# A nanobody against a Bacteroides DUF4248 domain-containing protein

The binder covers a mostly helical surface of its target, a DUF4248 domain-containing protein from Bacteroides, where hydrophobic side chains lie beside charged ones. Each structure and binding effect described here comes from computational prediction, not from measurement at the bench.

Target sequence: MKQTDYEWMLFGCHPVSDVAMAYCSCEHATSSTRAFRKLVKLYPRLYEALCRYGYTERTTTLVPLQIAAIIREWGMPGEAFLEGQKRFKEEKY

Starting nanobody: QVQLQESGGGLVQAGGSLRLSCAASGNTFNLILMGWYRQAPGKEREFVAAINDTGRAYYADSVKGRFTISRDNAKNTVYLQMNSLKPEDTAVYYCASSKNPYWGQGTQVTVSS

A model of the two together, with the target as the first chain:
């Protein structure tokens, strides 16, 4: 999977489910969205930035600043999925 | 609520170089991501490069190794250094930011054989 497969995320508004599917890769969009909402809370700086721009548990569409903050924290999907999983495991301790 | 002003386009021979600039003004607090798209006549607009406020950069495969994006956060300005230009790079280049979803006028880059 190439970084360029996710260039659509760099700008514009996008459904939370689409962004979640890009990072979490669960079988269903609902499961990916649920996993994504749990994951962002494990990154306090990211979560604060998302909430500053209006994120809540009921958010269905992410705005460009929210998506930019996610990419800033995790990198692009594919590349960032591997790094995110590594950081997530390391932070469990 | 952020205004973007592109500059630096022009006519150049293949193999040459140009440097594009995009200055952001208005409500520029916390501009996370800025970047460039381009559109050639009769083609869809395509991603070129982006850079975040910590300096991490992203490139389309077609420009990787030839183009370099950089950013001066104090000036809210991004630059696109374009080297080894090809006729296929001919397009209008548009600046983008996380705070401005609208495209500006762009700057024309024309690469002659």
């Amino acid at each position: 999977m190439k970084q360029t497969d996710y260039e659509w995320m760099l700008f514009g508004c996008h459904p939370v489910s689409d962004v979640a599917m890009a990072y979490c890769s669960c079988e269903h969009a609902t499961s990916s969205t649920r996993a994504f909402r749990k994951l962002v809370k494990l990154y306090p700086r990211l979560y604060e930035a998302l909430c500053r721009y209006g994120y809540t548990e009921r958010t269905t569409t992410l705005v460009p600043l929210q998506i930019a903050a996610i990419i800033r924290e995790w990198g692009m999907p594919g590349e960032a999925f591997l790094e995110g999983q590594k950081r997530f495991k390391e932070e469990k301790y | 609520q952020v205004q973007l002003q592109e500059s630096g386009g022009g006519l150049v021979q293949a193999g040459g170089s140009l440097r594009l600039s995009c200055a952001a003004s208005g409500n520029t607090f916390n501009l996370i991501l800025m970047g460039w798209y381009r559109q050639a006549p009769g083609k869809e607009r395509e991603f070129v490069a982006a850079i975040n406020d910590t300096g991490r950069a992203y490139y389309a495969d077609s420009v990787k190794g030839r183009f370099t994006i950089s950013r001066d956060n104090a000036k809210n300005t991004v630059y696109l250094q374009m080297n080894s230009l090809k006729p296929e790079d001919t397009a209008v280049y548009y600046c983008a930011s996380s705070k401005n979803p609208y495209w500006g006028q762009g700057t024309q880059v024309t690469v002659s054989s």

Residues are numbered sequentially along each chain, without an antibody numbering scheme.

## Variant 1: p.Thr54Asn

Q: How would you characterise the impact of p.Thr54Asn, in CDR2, on the bound state?

A: The predicted bound state is about as stable as before. Binder Thr54 only grazes target Arg72, and asparagine makes no lasting contact. Exchanging small polar residues at this margin seems to cost little. The starting design stays.

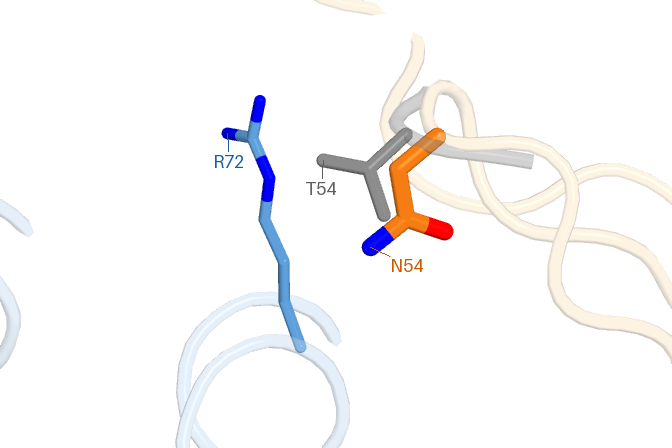
The p.Thr54Asn mutation beside target Arg72, with the old side chain gray, the new one orange and the target blue. Throughout, dashed lines are the polar contacts of just the one model drawn; the text counts only contacts that most of the models share.

## Variant 2: p.Asp53His

Q: May I ask whether p.Asp53His, in CDR2, is bad news for binding?

A: Yes, predicted binding is far worse. Binder Asp53 rests against target Arg72 and forms a salt bridge with it, whereas the variant cannot be placed reliably. Histidine is bulkier and mostly uncharged, so losing the charge pair is a likely cause.

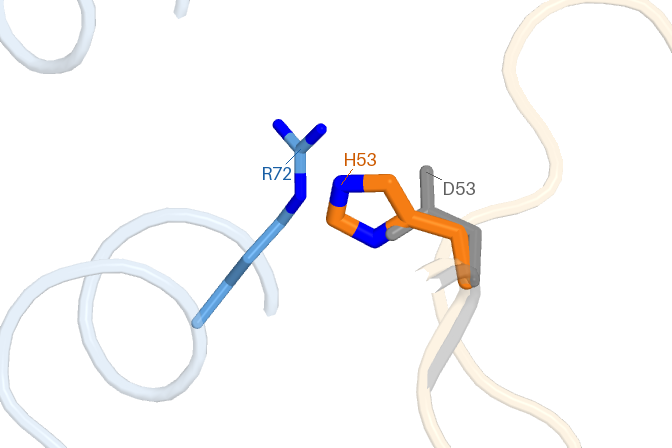
The p.Asp53His mutation near target Arg72, overlaid on the earlier pose.

## Variant 3: p.Gly35Ile, p.Tyr58Phe, p.Tyr59Leu

Q: Could you help me understand how p.Gly35Ile in CDR1, with p.Tyr58Phe and p.Tyr59Leu in CDR2, affects target recognition?

A: Modelled recognition suffers greatly. Beforehand, binder Gly35 skims target Phe11, Tyr58 lies against target Gln3, Ile71 and Met76, and Tyr59 brushes target Thr4 and Glu7. Afterwards no dependable pose emerges. Isoleucine might crowd the space glycine leaves, but this variant alone cannot separate the three mutations.

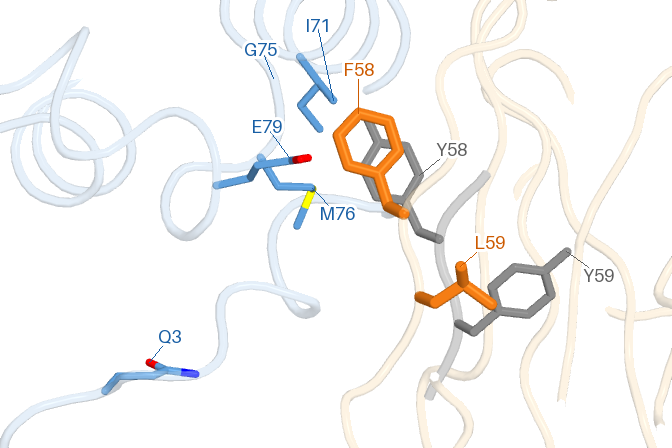
The p.Tyr58Phe and p.Tyr59Leu mutations with target Gln3, Ile71 and Met76.

## Variant 4: p.Gly35Ala

Q: What impact does p.Gly35Ala have on the bound state?

A: The bound state is predicted to be strongly destabilised. Binder Gly35 has only a glancing contact with target Phe11, yet adding a methyl group leaves the pose uncertain. So faint a contact does not explain the loss, though there may be no room for a side chain.

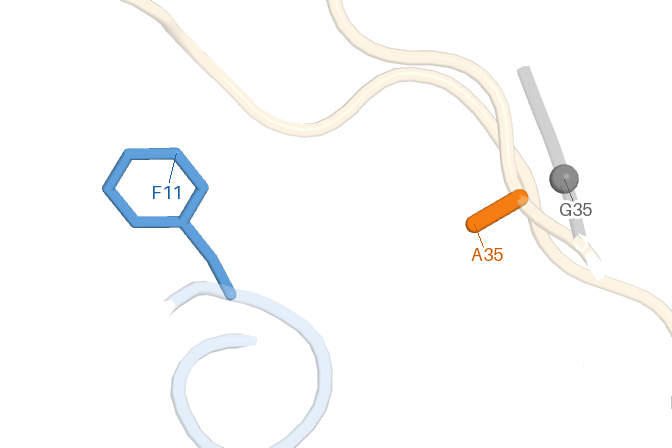
The p.Gly35Ala mutation beside target Phe11.

## Variant 5: p.Asp53Gln, p.Arg56Ile

Q: Are p.Asp53Gln and p.Arg56Ile, both in CDR2, bad news for binding?

A: Yes, the prediction is very bad news. Binder Asp53 and Arg56 form salt bridges with target Arg72 and Glu79, respectively, and the variant has no trustworthy pose. Neither replacement carries a charge, so both bridges are presumably lost, although their separate costs are unknown.

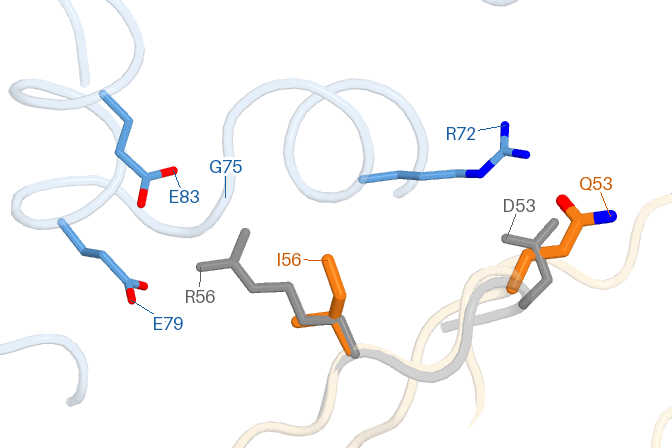
The p.Asp53Gln and p.Arg56Ile mutations near target Arg72 and Glu79, overlaid on the earlier pose.

## Variant 6: p.Asp53Gly, p.Ser98Ile

Q: I wonder how p.Asp53Gly in CDR2 and p.Ser98Ile in CDR3 affect recognition.

A: Predicted recognition suffers severely. Binder Asp53 pairs with target Arg72 and Ser98 sits against target Leu65, but the variant's placement is unresolved. Glycine removes the charge, while isoleucine adds branched bulk. Either could be responsible.

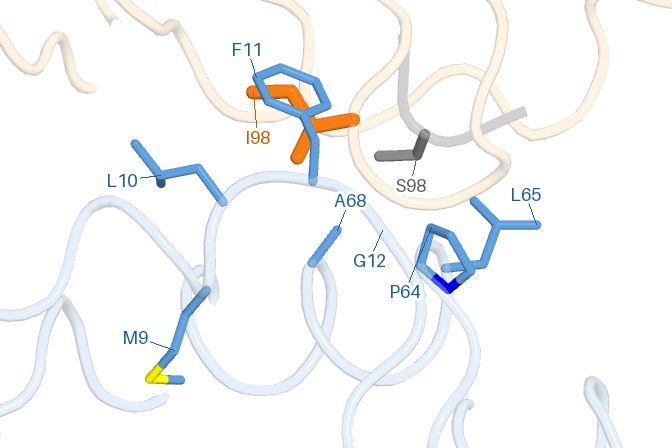
The p.Ser98Ile mutation near target Phe11, Pro64 and Leu65, overlaid on the earlier pose.

## Variant 7: p.Met34Leu, p.Lys99Trp

Q: How would you describe the bound state after p.Met34Leu in CDR1 and p.Lys99Trp in CDR3?

A: The modelled bound state is destabilised. Binder Met34 scarcely reaches target Phe11, and Lys99 lies along target Leu65. The new contacts cannot be read with confidence. A rigid tryptophan may fit less easily than flexible lysine, or leucine may disturb the nanobody's own packing.

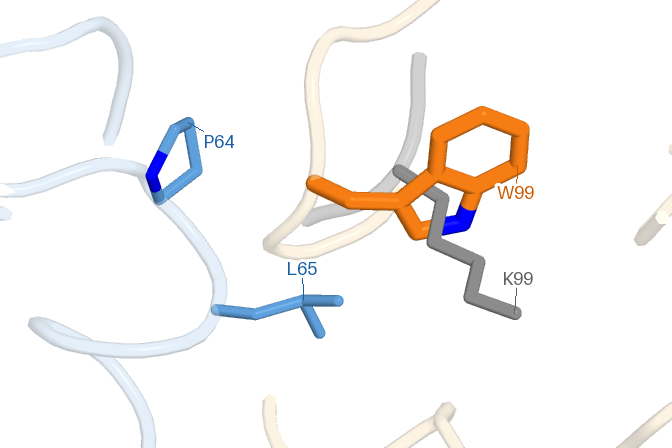
The p.Lys99Trp mutation beside target Pro64 and Leu65.

## Variant 8: p.Tyr58Phe, p.Tyr59Leu

Q: May I ask whether p.Tyr58Phe and p.Tyr59Leu, on their own, are bad news for binding?

A: No, they are predicted to be neither good nor bad. Binder Phe58 keeps target Ile71 and Met76 but loses Gln3, and Leu59 still brushes target Glu7. The aromatic ring appears sufficient for that hydrophobic patch. This points to p.Gly35Ile as the damaging mutation in variant 3. The starting design remains the best design so far.

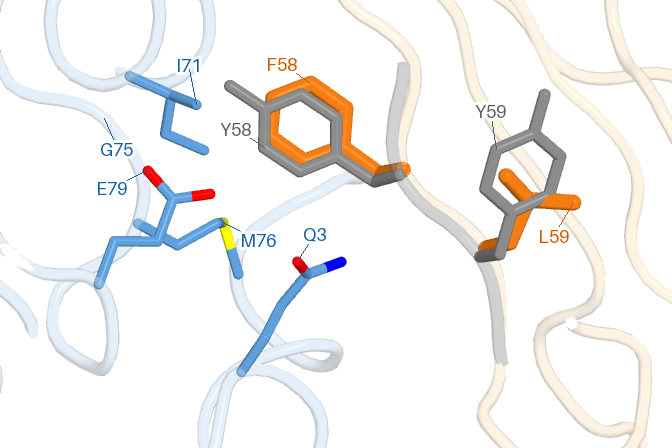
The p.Tyr58Phe and p.Tyr59Leu mutations with target Gln3, Ile71 and Met76.

## Variant 9: p.Ser98Arg

Q: Could you explain the effect of p.Ser98Arg, in CDR3, on recognition?

A: Computed recognition suffers greatly. Binder Ser98 nestles against target Leu65, whereas arginine yields no reliable arrangement. A long, charged side chain probably fits poorly against this hydrophobic surface. The isoleucine in variant 6 may also have been too large.

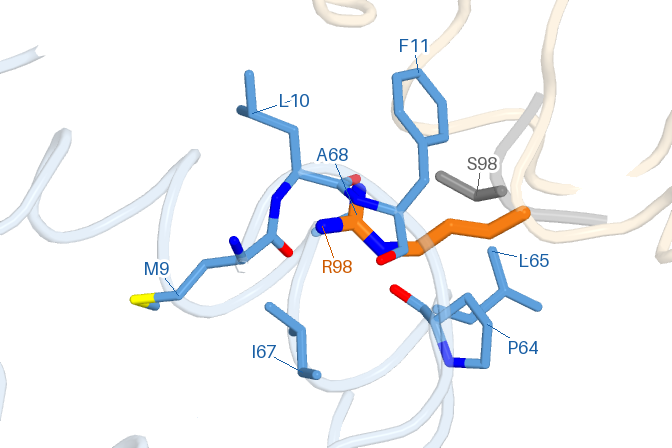
The p.Ser98Arg mutation near target Phe11, Leu65 and Ala68, overlaid on the earlier pose.

## Variant 10: p.Asn30Asp

Q: How would you characterise the impact of p.Asn30Asp, in CDR1, on the bound state?

A: The predicted bound state is stabilised. Binder Asn30 hydrogen-bonds to target Tyr53. Aspartate keeps that bond and adds a salt bridge with target Arg52. Gaining a complementary charge with almost no change in shape plausibly explains the benefit. This becomes the best design so far.

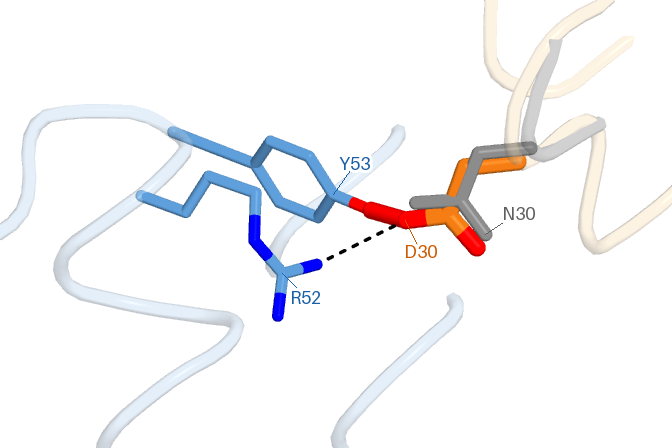
The p.Asn30Asp mutation with target Arg52 and Tyr53.

## Variant 11: p.Asn52Leu, p.Asp53Glu

Q: Is adding p.Asn52Leu and p.Asp53Glu, in CDR2, bad news for binding?

A: No, it is good news for predicted binding. Binder Asn52 hardly meets target Arg72, while leucine packs against both Ile71 and Arg72. Binder Glu53 preserves the salt bridge to target Arg72, although binder Asp30 loses its bridge to target Arg52. Extra nonpolar packing with the charge retained may outweigh that loss, but neither mutation is tested alone. Both join p.Asn30Asp in the best design so far.

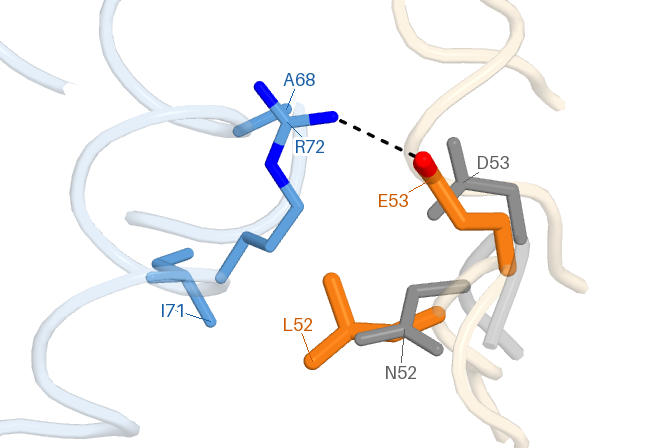
The p.Asn52Leu and p.Asp53Glu mutations with target Ala68, Ile71 and Arg72.

## Variant 12: p.Ile32Asn

Q: I wonder what p.Ile32Asn, in CDR1, does to recognition.

A: Recognition is predicted to suffer badly. Binder Ile32 covers target Ala68, Ala69 and Arg72. Asparagine retains only Ala68, hydrogen-bonding to its backbone. The new bond apparently cannot repay the lost hydrophobic packing along this helix.

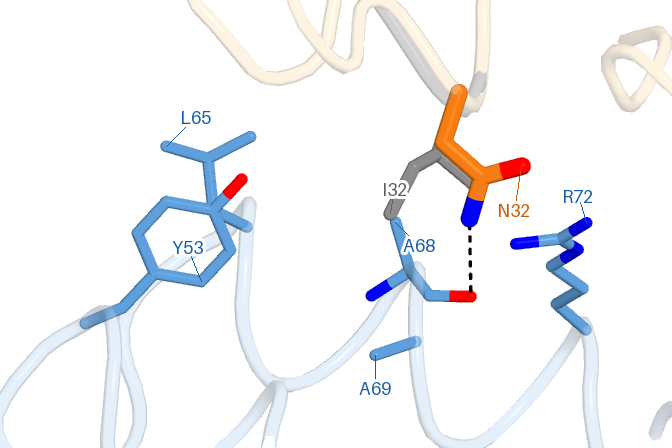
The p.Ile32Asn mutation with target Ala68, Ala69 and Arg72.

## Variant 13: p.Ile32Glu, p.Thr54Trp

Q: What impact do p.Ile32Glu in CDR1 and p.Thr54Trp in CDR2 have on the bound state?

A: The computed bound state is greatly destabilised. In the best design so far, binder Ile32 meets target Ala68, Ala69 and Arg72, and binder Thr54 now leans on that arginine too. The variant has no convincing pose. Burying a charge against alanines could be costly, as could tryptophan's bulk.

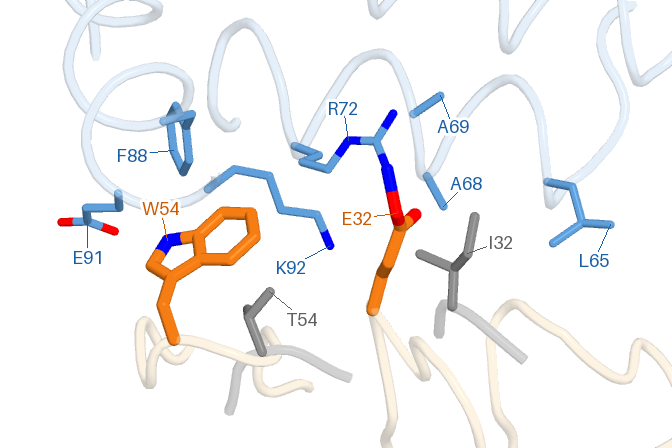
The p.Ile32Glu and p.Thr54Trp mutations with target Ala68, Ala69, Arg72 and Phe88.

## Variant 14: p.Ile32Met, p.Leu33Arg, p.Tyr58Gly

Q: Would p.Ile32Met and p.Leu33Arg in CDR1, with p.Tyr58Gly in CDR2, be bad news for binding?

A: Yes, expected binding is far worse. Binder Ile32 sits on the target helix around Ala68, and Leu33 on target Leu10 and Phe11. Binder Tyr58 spans target Gln3, Ile71, Met76 and now Glu79, to which it hydrogen-bonds. The variant cannot be positioned with confidence. Arginine brings charge to a greasy patch, glycine removes a ring and methionine changes shape, so the blame may be shared.

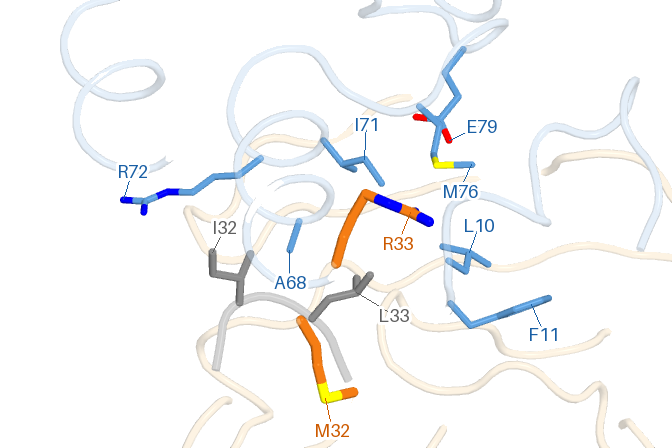
The p.Ile32Met and p.Leu33Arg mutations with target Leu10, Phe11, Ala68 and Arg72.

## Variant 15: p.Ile32Trp, p.Ala50Glu, p.Tyr58Val

Q: Could you help me understand recognition after p.Ile32Trp in CDR1, with p.Ala50Glu and p.Tyr58Val in CDR2?

A: Modelled recognition suffers severely. Binder Ala50 rests on target Leu10 and Phe11, while binder Ile32 and Tyr58 make the contacts just described. The new pose is uncertain. Tryptophan may crowd the helix, glutamate may bury a charge, and valine may lack tyrosine's reach, but none is isolated here.

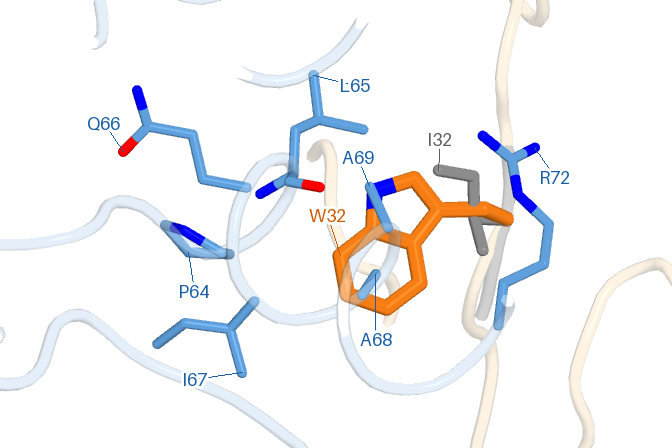
The p.Ile32Trp mutation near target Leu65, Ala68, Ala69 and Arg72, overlaid on the earlier pose.

## Variant 16: p.Phe29Asp, p.Tyr59Pro, p.Lys99Ser

Q: How would you characterise the bound state after p.Phe29Asp in CDR1, p.Tyr59Pro in CDR2 and p.Lys99Ser in CDR3?

A: The predicted bound state is stabilised. Binder position 29 makes no persistent contact before or after. Binder Tyr59 skims target Gln3, Thr4 and Glu7, and proline only Glu7. Binder Ser99 merely grazes target Leu65, where lysine packs against it.

These contacts do not explain the gain. Elsewhere, binder Asp30 gains packing against target Tyr53 and Leu65, and binder Ile32 reaches target Tyr53, suggesting that CDR1 settles more closely. All three mutations are kept, with no individual credit.

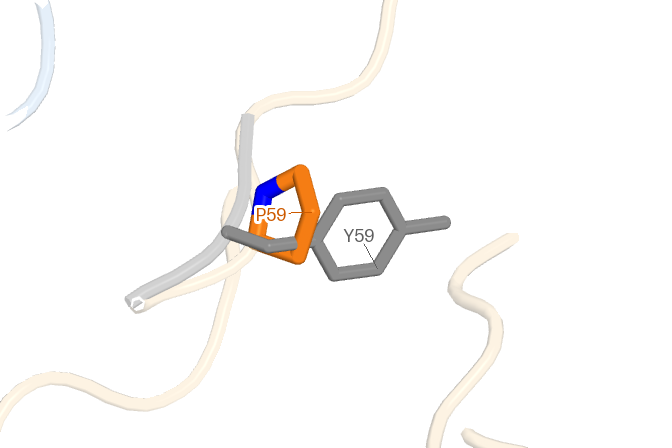
The p.Tyr59Pro mutation, with no target residue near enough to be drawn.

## What this target wants from a binder

The best design overall is variant 16, carrying p.Phe29Asp, p.Asn30Asp, p.Asn52Leu, p.Asp53Glu, p.Tyr59Pro and p.Lys99Ser. Its interface is confidently modelled, and its predicted binding is far better than the starting design's.

Final sequence: QVQLQESGGGLVQAGGSLRLSCAASGNTDDLILMGWYRQAPGKEREFVAAILETGRAYPADSVKGRFTISRDNAKNTVYLQMNSLKPEDTAVYYCASSSNPYWGQGTQVTVSS

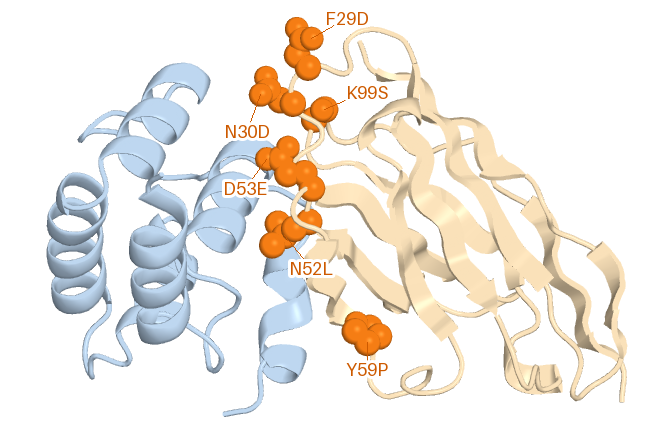
The whole final complex, with the target pale blue, the binder pale orange and side chains that differ from the start as orange spheres.

The predictions favor a hydrophobic centre. Binder Leu33, Tyr37, Phe47, Ala50 and Ala96 cover the target's Leu10 and Phe11 patch. Binder Ile32 suits target Ala68 and Ala69, and binder Leu52 meets target Ile71 and Arg72. An aromatic ring at binder position 58 covers target Ile71 and Met76.

Around that centre, they favor complementary polar groups on the binder: aspartate at 30 beside target Tyr53, an acidic residue at 53 for target Arg72, and arginine at 56 for target Glu79.

They also favor keeping binder Gly35 and Ser98 small, and argue against removing the charge at 53 or making 32 polar. Charges at binder positions 33 and 50, loss of the ring at 58 and tryptophan at 99 also look risky, although that evidence comes only from combined mutations.